Engineer: The target is a thioesterase: MKNWPLETEIPINWGDMDAFNHVNNIIFLRWCETARIELFRKIWGDVAINMVEILNKDGVGPILANFNINYKNPVSYPNSILIKTRVSKIGNSSFGVEHILYIKKKQPIIAAEASSIIVMVNYKSGDKFILDDQNKNMLYEFS

The starting antibody Fv is: VH: QITLKESGPTLVKPTQTLTLTCTFSGFSVDEPFAIISWIRQPPGKALEWLALIRASGLKYNNPSLKSRLTVTKDTSKNQVVLTMTNMDPVDTATYYCARANVLDPEEYWGQGTLVTVSS VL: DIQMTQSPSSLSTSVGDRVTITCRASQGIADELAWYQQKPGKAPKLLIYESTNLQSGVASRFSGSGSGTDFTFTISSLQPEDVATYFCQQSVSYPLTFGQGTKLEIK

Co-folded model of the target and the binder:
Amino acid sequence: MKNWPLETEIPINWGDMDAFNHVNNIIFLRWCETARIELFRKIWGDVAINMVEILNKDGVGPILANFNINYKNPVSYPNSILIKTRVSKIGNSSFGVEHILYIKKKQPIIAAEASSIIVMVNYKSGDKFILDDQNKNMLYEFS
Amino acid sequence: QITLKESGPTLVKPTQTLTLTCTFSGFSVDEPFAIISWIRQPPGKALEWLALIRASGLKYNNPSLKSRLTVTKDTSKNQVVLTMTNMDPVDTATYYCARANVLDPEEYWGQGTLVTVSS
Amino acid sequence: DIQMTQSPSSLSTSVGDRVTITCRASQGIADELAWYQQKPGKAPKLLIYESTNLQSGVASRFSGSGSGTDFTFTISSLQPEDVATYFCQQSVSYPLTFGQGTKLEIK
């Protein structure tokens, strides 16, 4: 029996509401980004400087290659979003990240489900960076 | 072939500490991607998840029991150990260990061991 | 905690019949639902993971469907060896929780 290894709580900001009296759909992407960055810090550590530079001393870092989201229920201030995050599908230079976003209520409601593809690249050369076994093992630990 | 076997006392007195050992054959407890769980089932009742430990040592416990539970790995003996303090007659159950893997859905269970808690 | 409620609690039917068991989660769990089979005196056996995926080595007469809160487990044609108790289980939130079980018998 497999579990979701990472959970992130984000308070909803009043200012993120749009003219339709709900949180703008664009803000969901920022919430997923926050959870994804927390995941990267858990995998590669917080060296208080730059998580991308911890991953690679020679300019290697992640690029968001694809993002998909299915909106299930609208979200409004005041409340909090609870995000479950896991790594999926690990390739040679890429990996997936999946999210389930809950409205934090007495009976939590799914607000959205999201997935993304992250590609590791060398920013100096423009080439894809091949994940070594250590990095793959760390990614699997959060799968 | 992967096999798991639970071992420990079958009778425990109230307030005592239970120690159960899950011994693995056919794989190492240090193999990457392993997920080792402890589950119990009181006679005639539903399964109750107790805890799990991931290959790196990340641990997740049932919140209702977390102050009573400790899960550790013993790599030299190829074992996972459950310790549960302050046993009570309501803790009488068959205790199982199970192994899952992050990469694939294959799941292996031990045969279970009945632990009776009575004075 | 996420409560998993199964229906029916017990079921008696004939060989060859279609069996349907439902499971309802007290909150949305996406597709993170497993189905287990447990025969008397034995450990549970995983049949279905992630709502719809059949475990390797499990007969094709078993299937699952659903997402969110409402899930269904089906045996297309009941066989004598399918007499067991069946449990659903969610893996999204801690504690991981099981349904109370459905006892399946042949008559």
């Amino acid at each position: 029996m497999k579990n979701w290894p990472l959970e992130t709580e984000i308070p909803i900001n009043w200012g993120d509401m749009d003219a339709f009296n709900h949180v703008n759909n664009i803000i969901f992407l920022r919430w997923c980004e926050t959870a994804r960055i927390e995941l990267f810090r858990k995998i590669w550590g917080d060296v208080a400087i730059n998580m991308v530079e911890i991953l690679n001393k020679d300019g290697v870092g992640p690029i968001l290659a694809n993002f998909n989201i299915n909106y299930k229920n609208p979200v409004s201030y005041p409340n909090s979003i609870l995000i479950k995050t896991r790594v999926s599908k690990i390739g040679n230079s890429s990996f997936g990240v999946e999210h389930i976003l809950y409205i934090k209520k007495k009976q939590p409601i799914i607000a959205a489900e999201a997935s993304s593809i992250i590609v590791m690249v060398n920013y100096k050369s423009g080439d894809k960076f091949i994940l070594d076994d250590q990095n793959k093992n760390m990614l699997y630990e959060f799968s | 072939q992967i096999t798991l076997k639970e071992s420990g006392p079958t009778l425990v007195k109230p307030t005592q500490t239970l120690t159960l050992t899950c011994t693995f054959s056919g794989f190492s407890v240090d193999e990457p991607f392993a997920i080792i769980s402890w589950i119990r089932q009181p006679p005639g009742k539903a399964l109750e998840w107790l805890a799990l430990i991931r290959a790196s040592g990340l641990k997740y416990n049932n919140p209702s029991l977390k102050s009573r539970l400790t899960v550790t790995k013993d790599t030299s003996k190829n074992q996972v150990v459950l310790t549960m303090t302050n046993m009570d007659p309501v803790d009488t159950a068959t205790y199982y260990c199970a192994r899952a893997n992050v990469l694939d859905p294959e799941e292996y269970w031990g045969q279970g061991t009945l632990v009776t808690v009575s004075s | 905690d996420i409560q998993m409620t199964q229906s029916p609690s017990s079921l008696s039917t004939s060989v060859g019949d279609r069996v349907t068991i439902t499971c309802r989660a007290s909150q949305g769990i996406a597709d993170e639902l497993a189905w287990y089979q447990q025969k008397p005196g034995k450990a549970p056996k995983l049949l279905i993971y992630e709502s719809t995926n059949l475990q390797s080595g499990v007969a094709s007469r078993f299937s699952g469907s659903g997402s969110g809160t409402d899930f269904t487990f089906t045996i297309s044609s009941l066989q004598p060896e399918d007499v067991a108790t069946y449990f659903c289980q969610q893996s999204v939130s801690y504690p991981l929780t099981f349904g109370q079980g459905t006892k399946l018998e042949i008559k």

Analyst: Every structure and binding effect here is predicted, and none is measured.

Engineer: With antibody chains H: and L: each numbered sequentially, and target residues unprefixed, the first mutant is L:I29M with L:E32A. L:I29 grazes Y102 and I110, while L:E32 rests against W4 and forms a salt bridge with R86. Is this bad news for binding?

Analyst: Yes, predicted binding is far worse, so the starting design remains our template, the best so far. No reliable pose emerges, though losing the charge pair with R86 is a plausible cause.

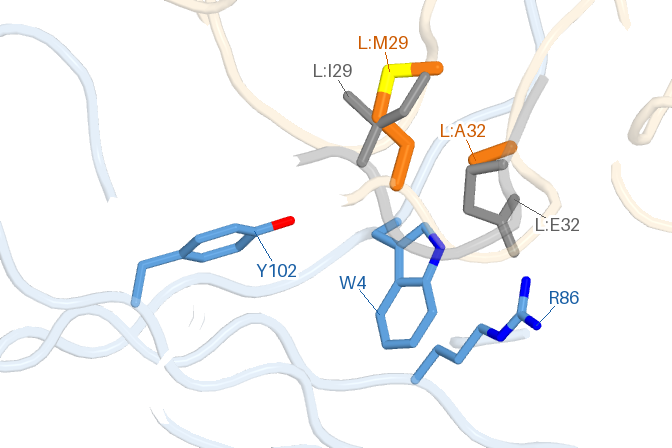
L:E32A and L:I29M near W4, R86 and Y102, with old side chains gray, new ones orange and target residues blue. Here and below, any dashes link polar atoms that lie close in one sampled model; some don't hold up in repeat predictions, and the text doesn't count them.

Engineer: H:S56 touches E141 and hydrogen-bonds to it through both backbone and side chain. Does H:S56Q weaken or strengthen the grip?

Analyst: It greatly strengthens the predicted grip and becomes the template. Glutamine keeps the backbone bond and lies against N137, M138 and E141, while H:G57 and H:L58 gain backbone bonds to E141. The longer side chain probably seats this loop better on the target helix.

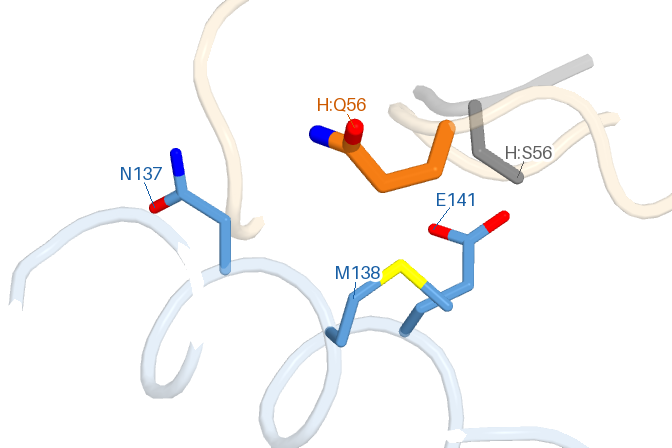
H:S56Q beside N137, M138 and E141.

Engineer: Take L:Q89A with L:V92Y. L:Q89 brushes M1, and L:V92 contacts W4 and Y102. Does this mutant retain, exceed or fall short of the template's binding?

Analyst: It falls far short in the prediction. L:Y92 contacts K84 and Y102, with a backbone bond to K84, but leaves W4. L:A89 makes no lasting contact, and L:F98 loses M1. Either tyrosine's bulk or the space left by glutamine could be responsible.

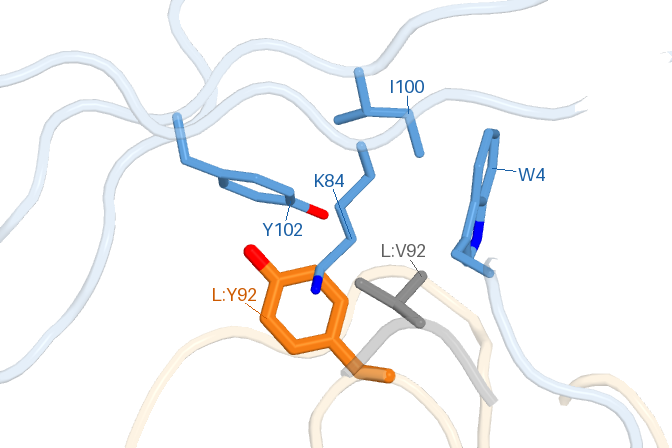
L:V92Y among W4, K84, I100 and Y102.

Engineer: H:Q56 lies along N137, M138 and E141, and H:Y60 touches P5 and hydrogen-bonds to its backbone. Any binding penalty from H:Q56M with H:Y60H?

Analyst: None predicted, and no bonus either, so the template stays. Both replacements reproduce the old contacts, presumably because methionine has similar reach to glutamine and histidine also offers a hydrogen-bonding ring.

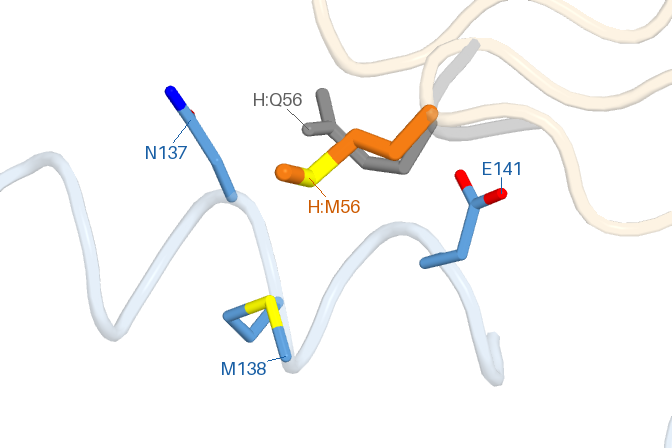
H:Q56M beside N137, M138 and E141.

Engineer: H:S37 just reaches M1, and the backbone of H:A55 bonds to E141. Is H:S37L with H:A55K bad news?

Analyst: Yes, computed binding is much worse. H:L37 settles against M1 and H:K55 keeps the backbone bond. Some contacts with K2 and N3 disappear, but the previous mutant loses those harmlessly, so the contacts don't explain this drop.

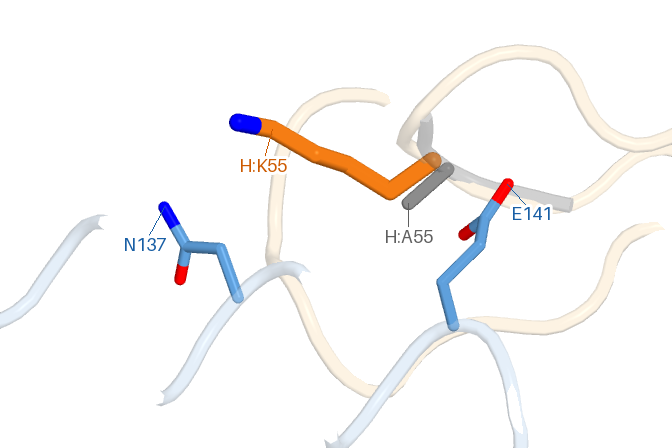
H:A55K near N137 and E141.

Engineer: H:F33 has no stable contact in the template, and L:S91 hydrogen-bonds to the K2 backbone. Does H:F33G with L:S91L weaken or strengthen the grip?

Analyst: It strengthens the modelled grip, and both edits enter the template. H:G33 only skims Y140, while L:L91 in CDR-L3 trades the hydrogen bond for packing against M1. Leucine plausibly suits that nonpolar methionine, but neither edit is tested alone.

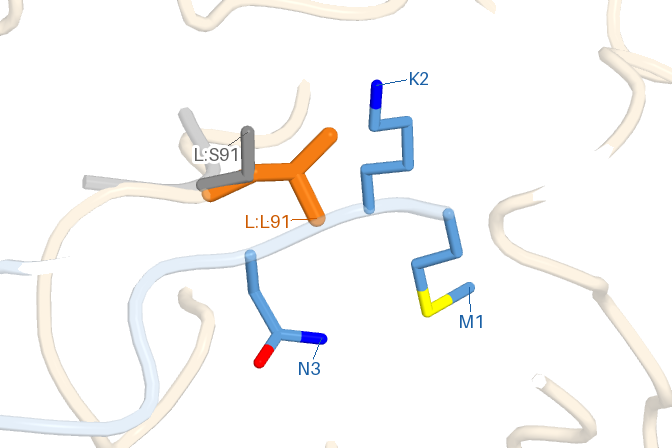
L:S91L beside M1, K2 and N3.

Engineer: Next is H:Y60H with L:A30V. H:Y60 holds P5, and L:A30 lightly touches I100, I110 and E113. Does this retain, exceed or fall short of the template's binding?

Analyst: It is predicted to exceed it, and both edits carry forward. Histidine keeps the P5 contacts, while valine presses against I100 and E113, and L:V92 gains W4 and I100. Fuller packing on the target's strands is the likely reason, though histidine may contribute.

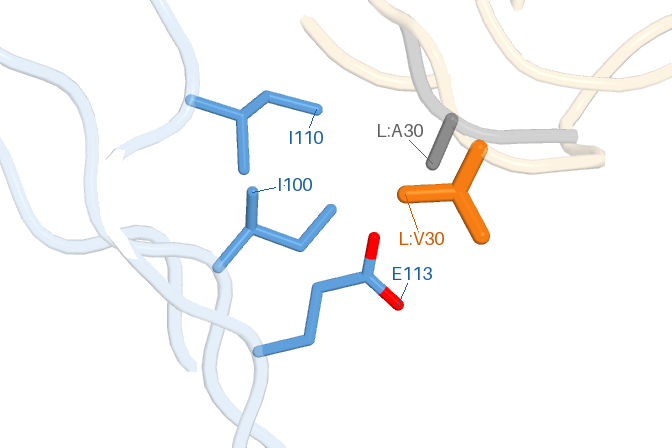
L:A30V near I100, I110 and E113.

Engineer: H:G57 bonds to E141 through its backbone, and H:E107 grazes M1. Any penalty from H:G57Y with H:E107I?

Analyst: None expected, and no bonus, so neither is kept. Tyrosine preserves the bond and adds M138 and F142, while isoleucine lies against M1. Extra contacts alone evidently don't ensure a better prediction.

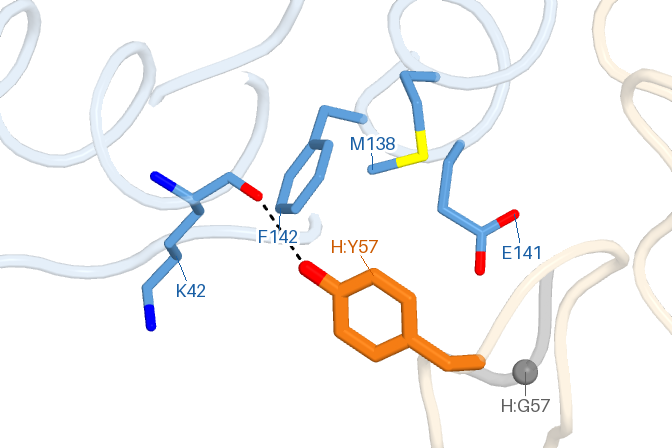
H:G57Y near K42, M138, E141 and F142.

Engineer: H:Q56 still meets N137, M138 and E141. L:Y94 hydrogen-bonds to N3 and lies across N3, W4 and P5. Is H:Q56M with L:Y94F bad news?

Analyst: Neither good nor bad for predicted binding, and the template stands. Methionine again matches glutamine's contacts. Phenylalanine, lacking the hydroxyl, keeps only the packing against N3. That hydrogen bond seems dispensable here, perhaps offset by new contacts elsewhere with M1, K2 and W4.

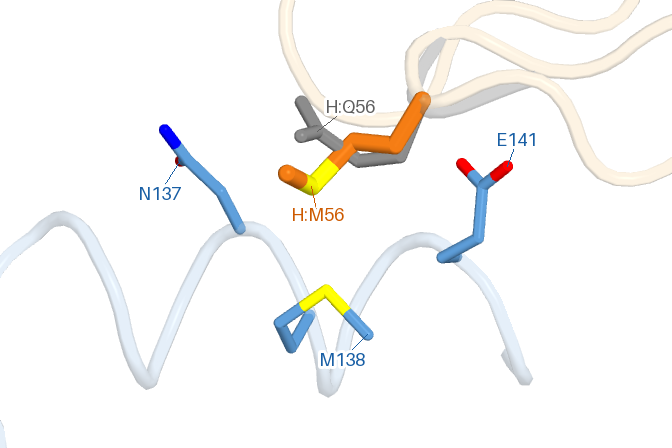
H:Q56M alongside N137, M138 and E141.

Engineer: L:L96 rests against N3. Does L:L96R weaken or strengthen the grip?

Analyst: It sharply weakens the predicted grip. Arginine hydrogen-bonds to N3, but H:R54 loses its own bond to N3, and L:E32 loses its salt bridge to R86. Despite some new contacts, the long, charged side chain appears to disturb both chains' fit.

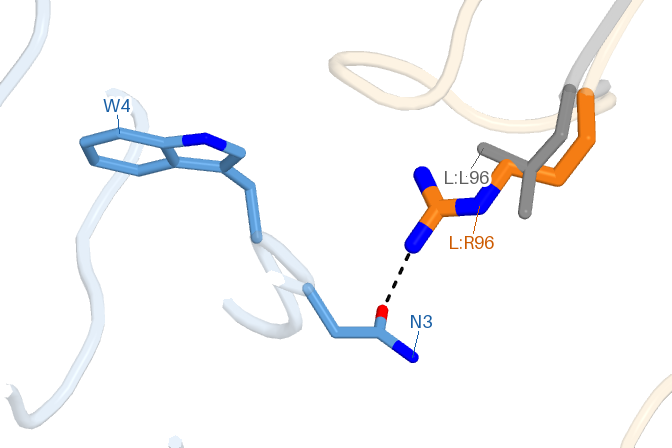
L:L96R beside N3 and W4.

Engineer: L:V92 now contacts W4, K84, I100 and Y102. Does L:V92I retain, exceed or fall short of the template's binding?

Analyst: It retains it in the prediction, so valine stays. Isoleucine keeps all those partners except K84, suggesting that either branched, nonpolar side chain fits.

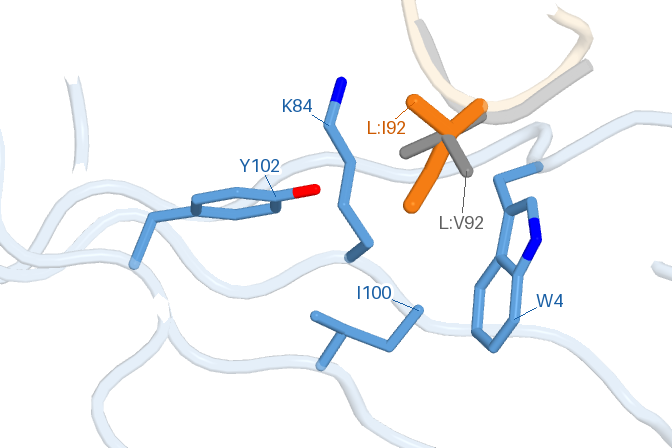
L:V92I among W4, K84, I100 and Y102.

Engineer: H:V102 in CDR-H3 meets K2, Y140 and S143, while L:V30 meets I100 and E113. Any penalty from H:V102P with L:V30A?

Analyst: Yes, a predicted penalty. Proline keeps K2 and S143 but loses Y140, and alanine only brushes I100, I110 and E113. Thinner packing at either site could account for it.

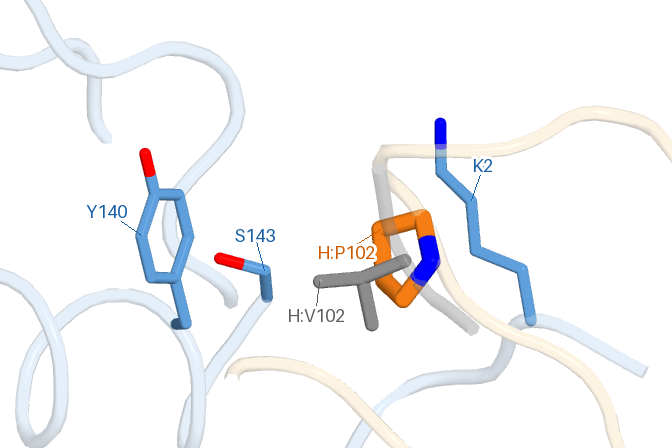
H:V102P near K2, Y140 and S143.

Engineer: L:S93 makes glancing contact with K84. Is L:S93N bad news?

Analyst: Neither good nor bad, as modelled, so serine stays. Asparagine gains a hydrogen bond to K84, which may do little more than replace bonds to water.

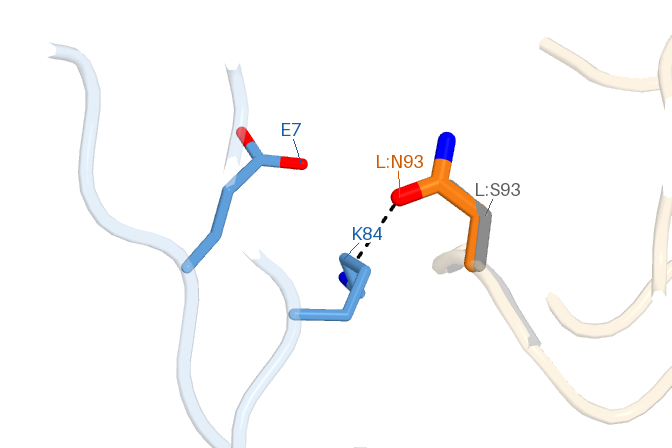
L:S93N near E7 and K84.

Engineer: H:G57 has that backbone bond to E141. Does H:G57N weaken or strengthen the grip?

Analyst: Neither, the computed grip is essentially unchanged, and the template stays. The bond persists, as it does with tyrosine, so this position probably works through its backbone.

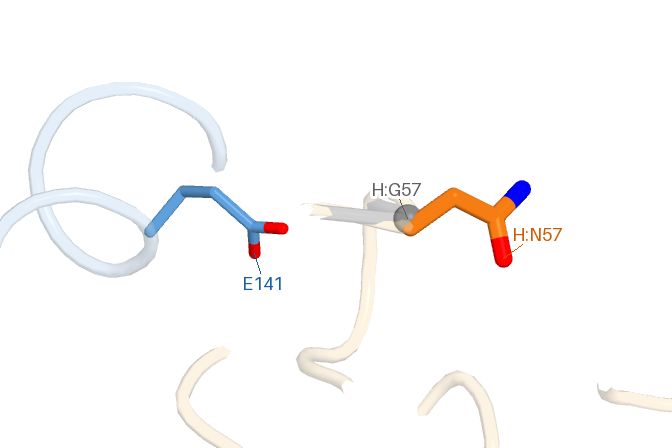
H:G57N beside E141.

Engineer: Neither H:E106 nor L:Q55 touches the target consistently. Does H:E106R with L:Q55A retain, exceed or fall short of the template's binding?

Analyst: It retains the predicted binding and isn't adopted. Neither replacement engages the target, which is probably why even a charge reversal matters so little.

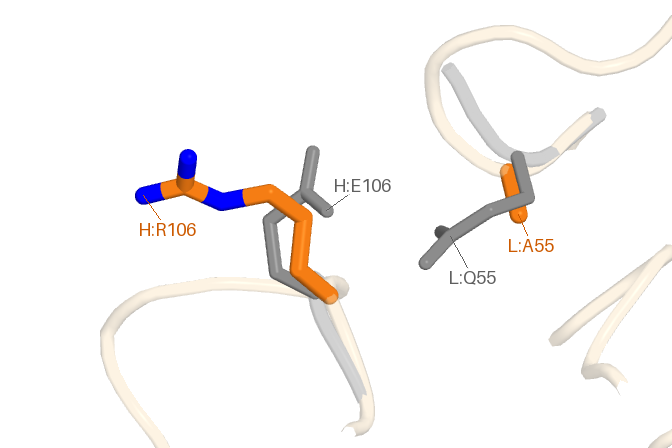
H:E106R and L:Q55A, with no target residue close enough to draw.

Engineer: H:G33 skims Y140, and H:V102 sits against K2, Y140 and S143. Any penalty from H:G33I with H:V102W?

Analyst: Yes, a large predicted penalty. Isoleucine leans on Y140, while tryptophan keeps Y140 and S143 but exchanges K2 for S88. Together they may put too much bulk around Y140, though their effects can't be separated.

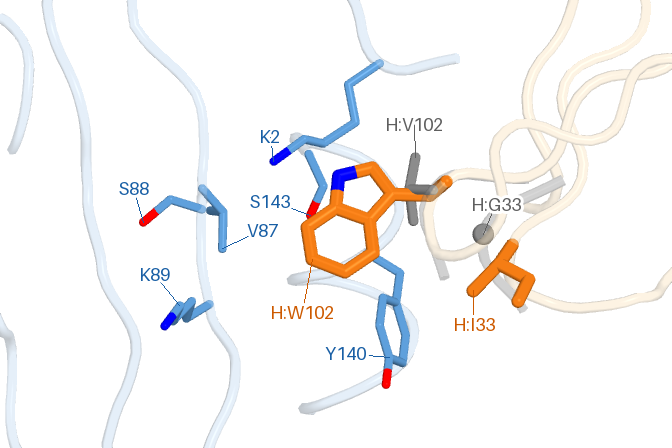
H:V102W and H:G33I near K2, S88, Y140 and S143.

Engineer: H:R54 hydrogen-bonds to N3 and the backbones of E141 and S143, and contacts P5 and E141. H:Q56 lines N137, M138 and E141. Is H:R54F with H:Q56K bad news?

Analyst: Yes, predicted binding is far worse, with no trustworthy pose to inspect. Phenylalanine cannot make arginine's side-chain hydrogen bonds, a likely cause, although lysine may also hurt.

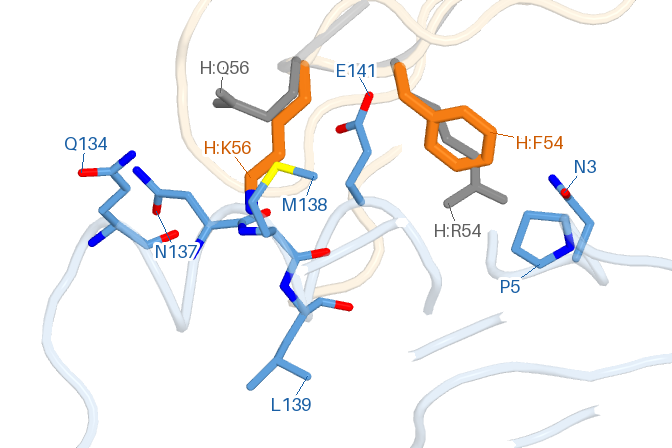
H:R54F and H:Q56K laid onto the template's pose, near N3, P5, N137, M138 and E141.

Engineer: Which design comes out best overall?

Analyst: The one carrying H:F33G, H:S56Q, H:Y60H, L:A30V and L:S91L. Its interface is confidently modelled, and it is predicted to bind far better than the start: VH: QITLKESGPTLVKPTQTLTLTCTFSGFSVDEPGAIISWIRQPPGKALEWLALIRAQGLKHNNPSLKSRLTVTKDTSKNQVVLTMTNMDPVDTATYYCARANVLDPEEYWGQGTLVTVSS VL: DIQMTQSPSSLSTSVGDRVTITCRASQGIVDELAWYQQKPGKAPKLLIYESTNLQSGVASRFSGSGSGTDFTFTISSLQPEDVATYFCQQLVSYPLTFGQGTKLEIK

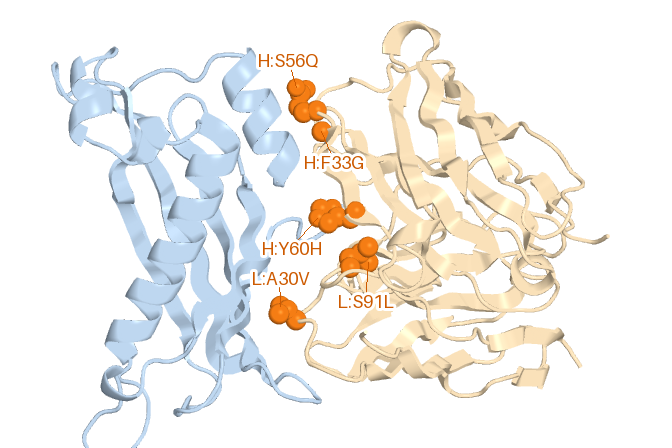
The final complex, with the target pale blue, the binder pale orange and side chains that differ from the start as orange spheres.

Engineer: What does this target want from a binder?

Analyst: The predictions favor holding both ends of the target chain together with the neighboring strands. H:R54 links N3 to E141 and S143, while the backbone from H:A55 to H:L58 bonds to E141. A long, uncharged side chain, glutamine or methionine, suits H:56, and histidine or tyrosine at H:60 holds P5. Compact H:V102 spans K2, Y140 and S143.

On the light chain, the favored designs use modest nonpolar side chains: L:L91 against M1 and N3, L:L96 against N3, L:V30 against I100, and valine or isoleucine at L:92 against W4, I100 and Y102. They also keep acidic L:E32 opposite R86.

The predictions argue most directly against arginine at L:96. Paired edits also warn against replacing H:R54 or L:E32 with nonpolar residues, putting large aromatics at L:92 or H:102, and combining H:S37L with H:A55K. Extra side-chain contacts at H:57 or L:93 bring no predicted gain.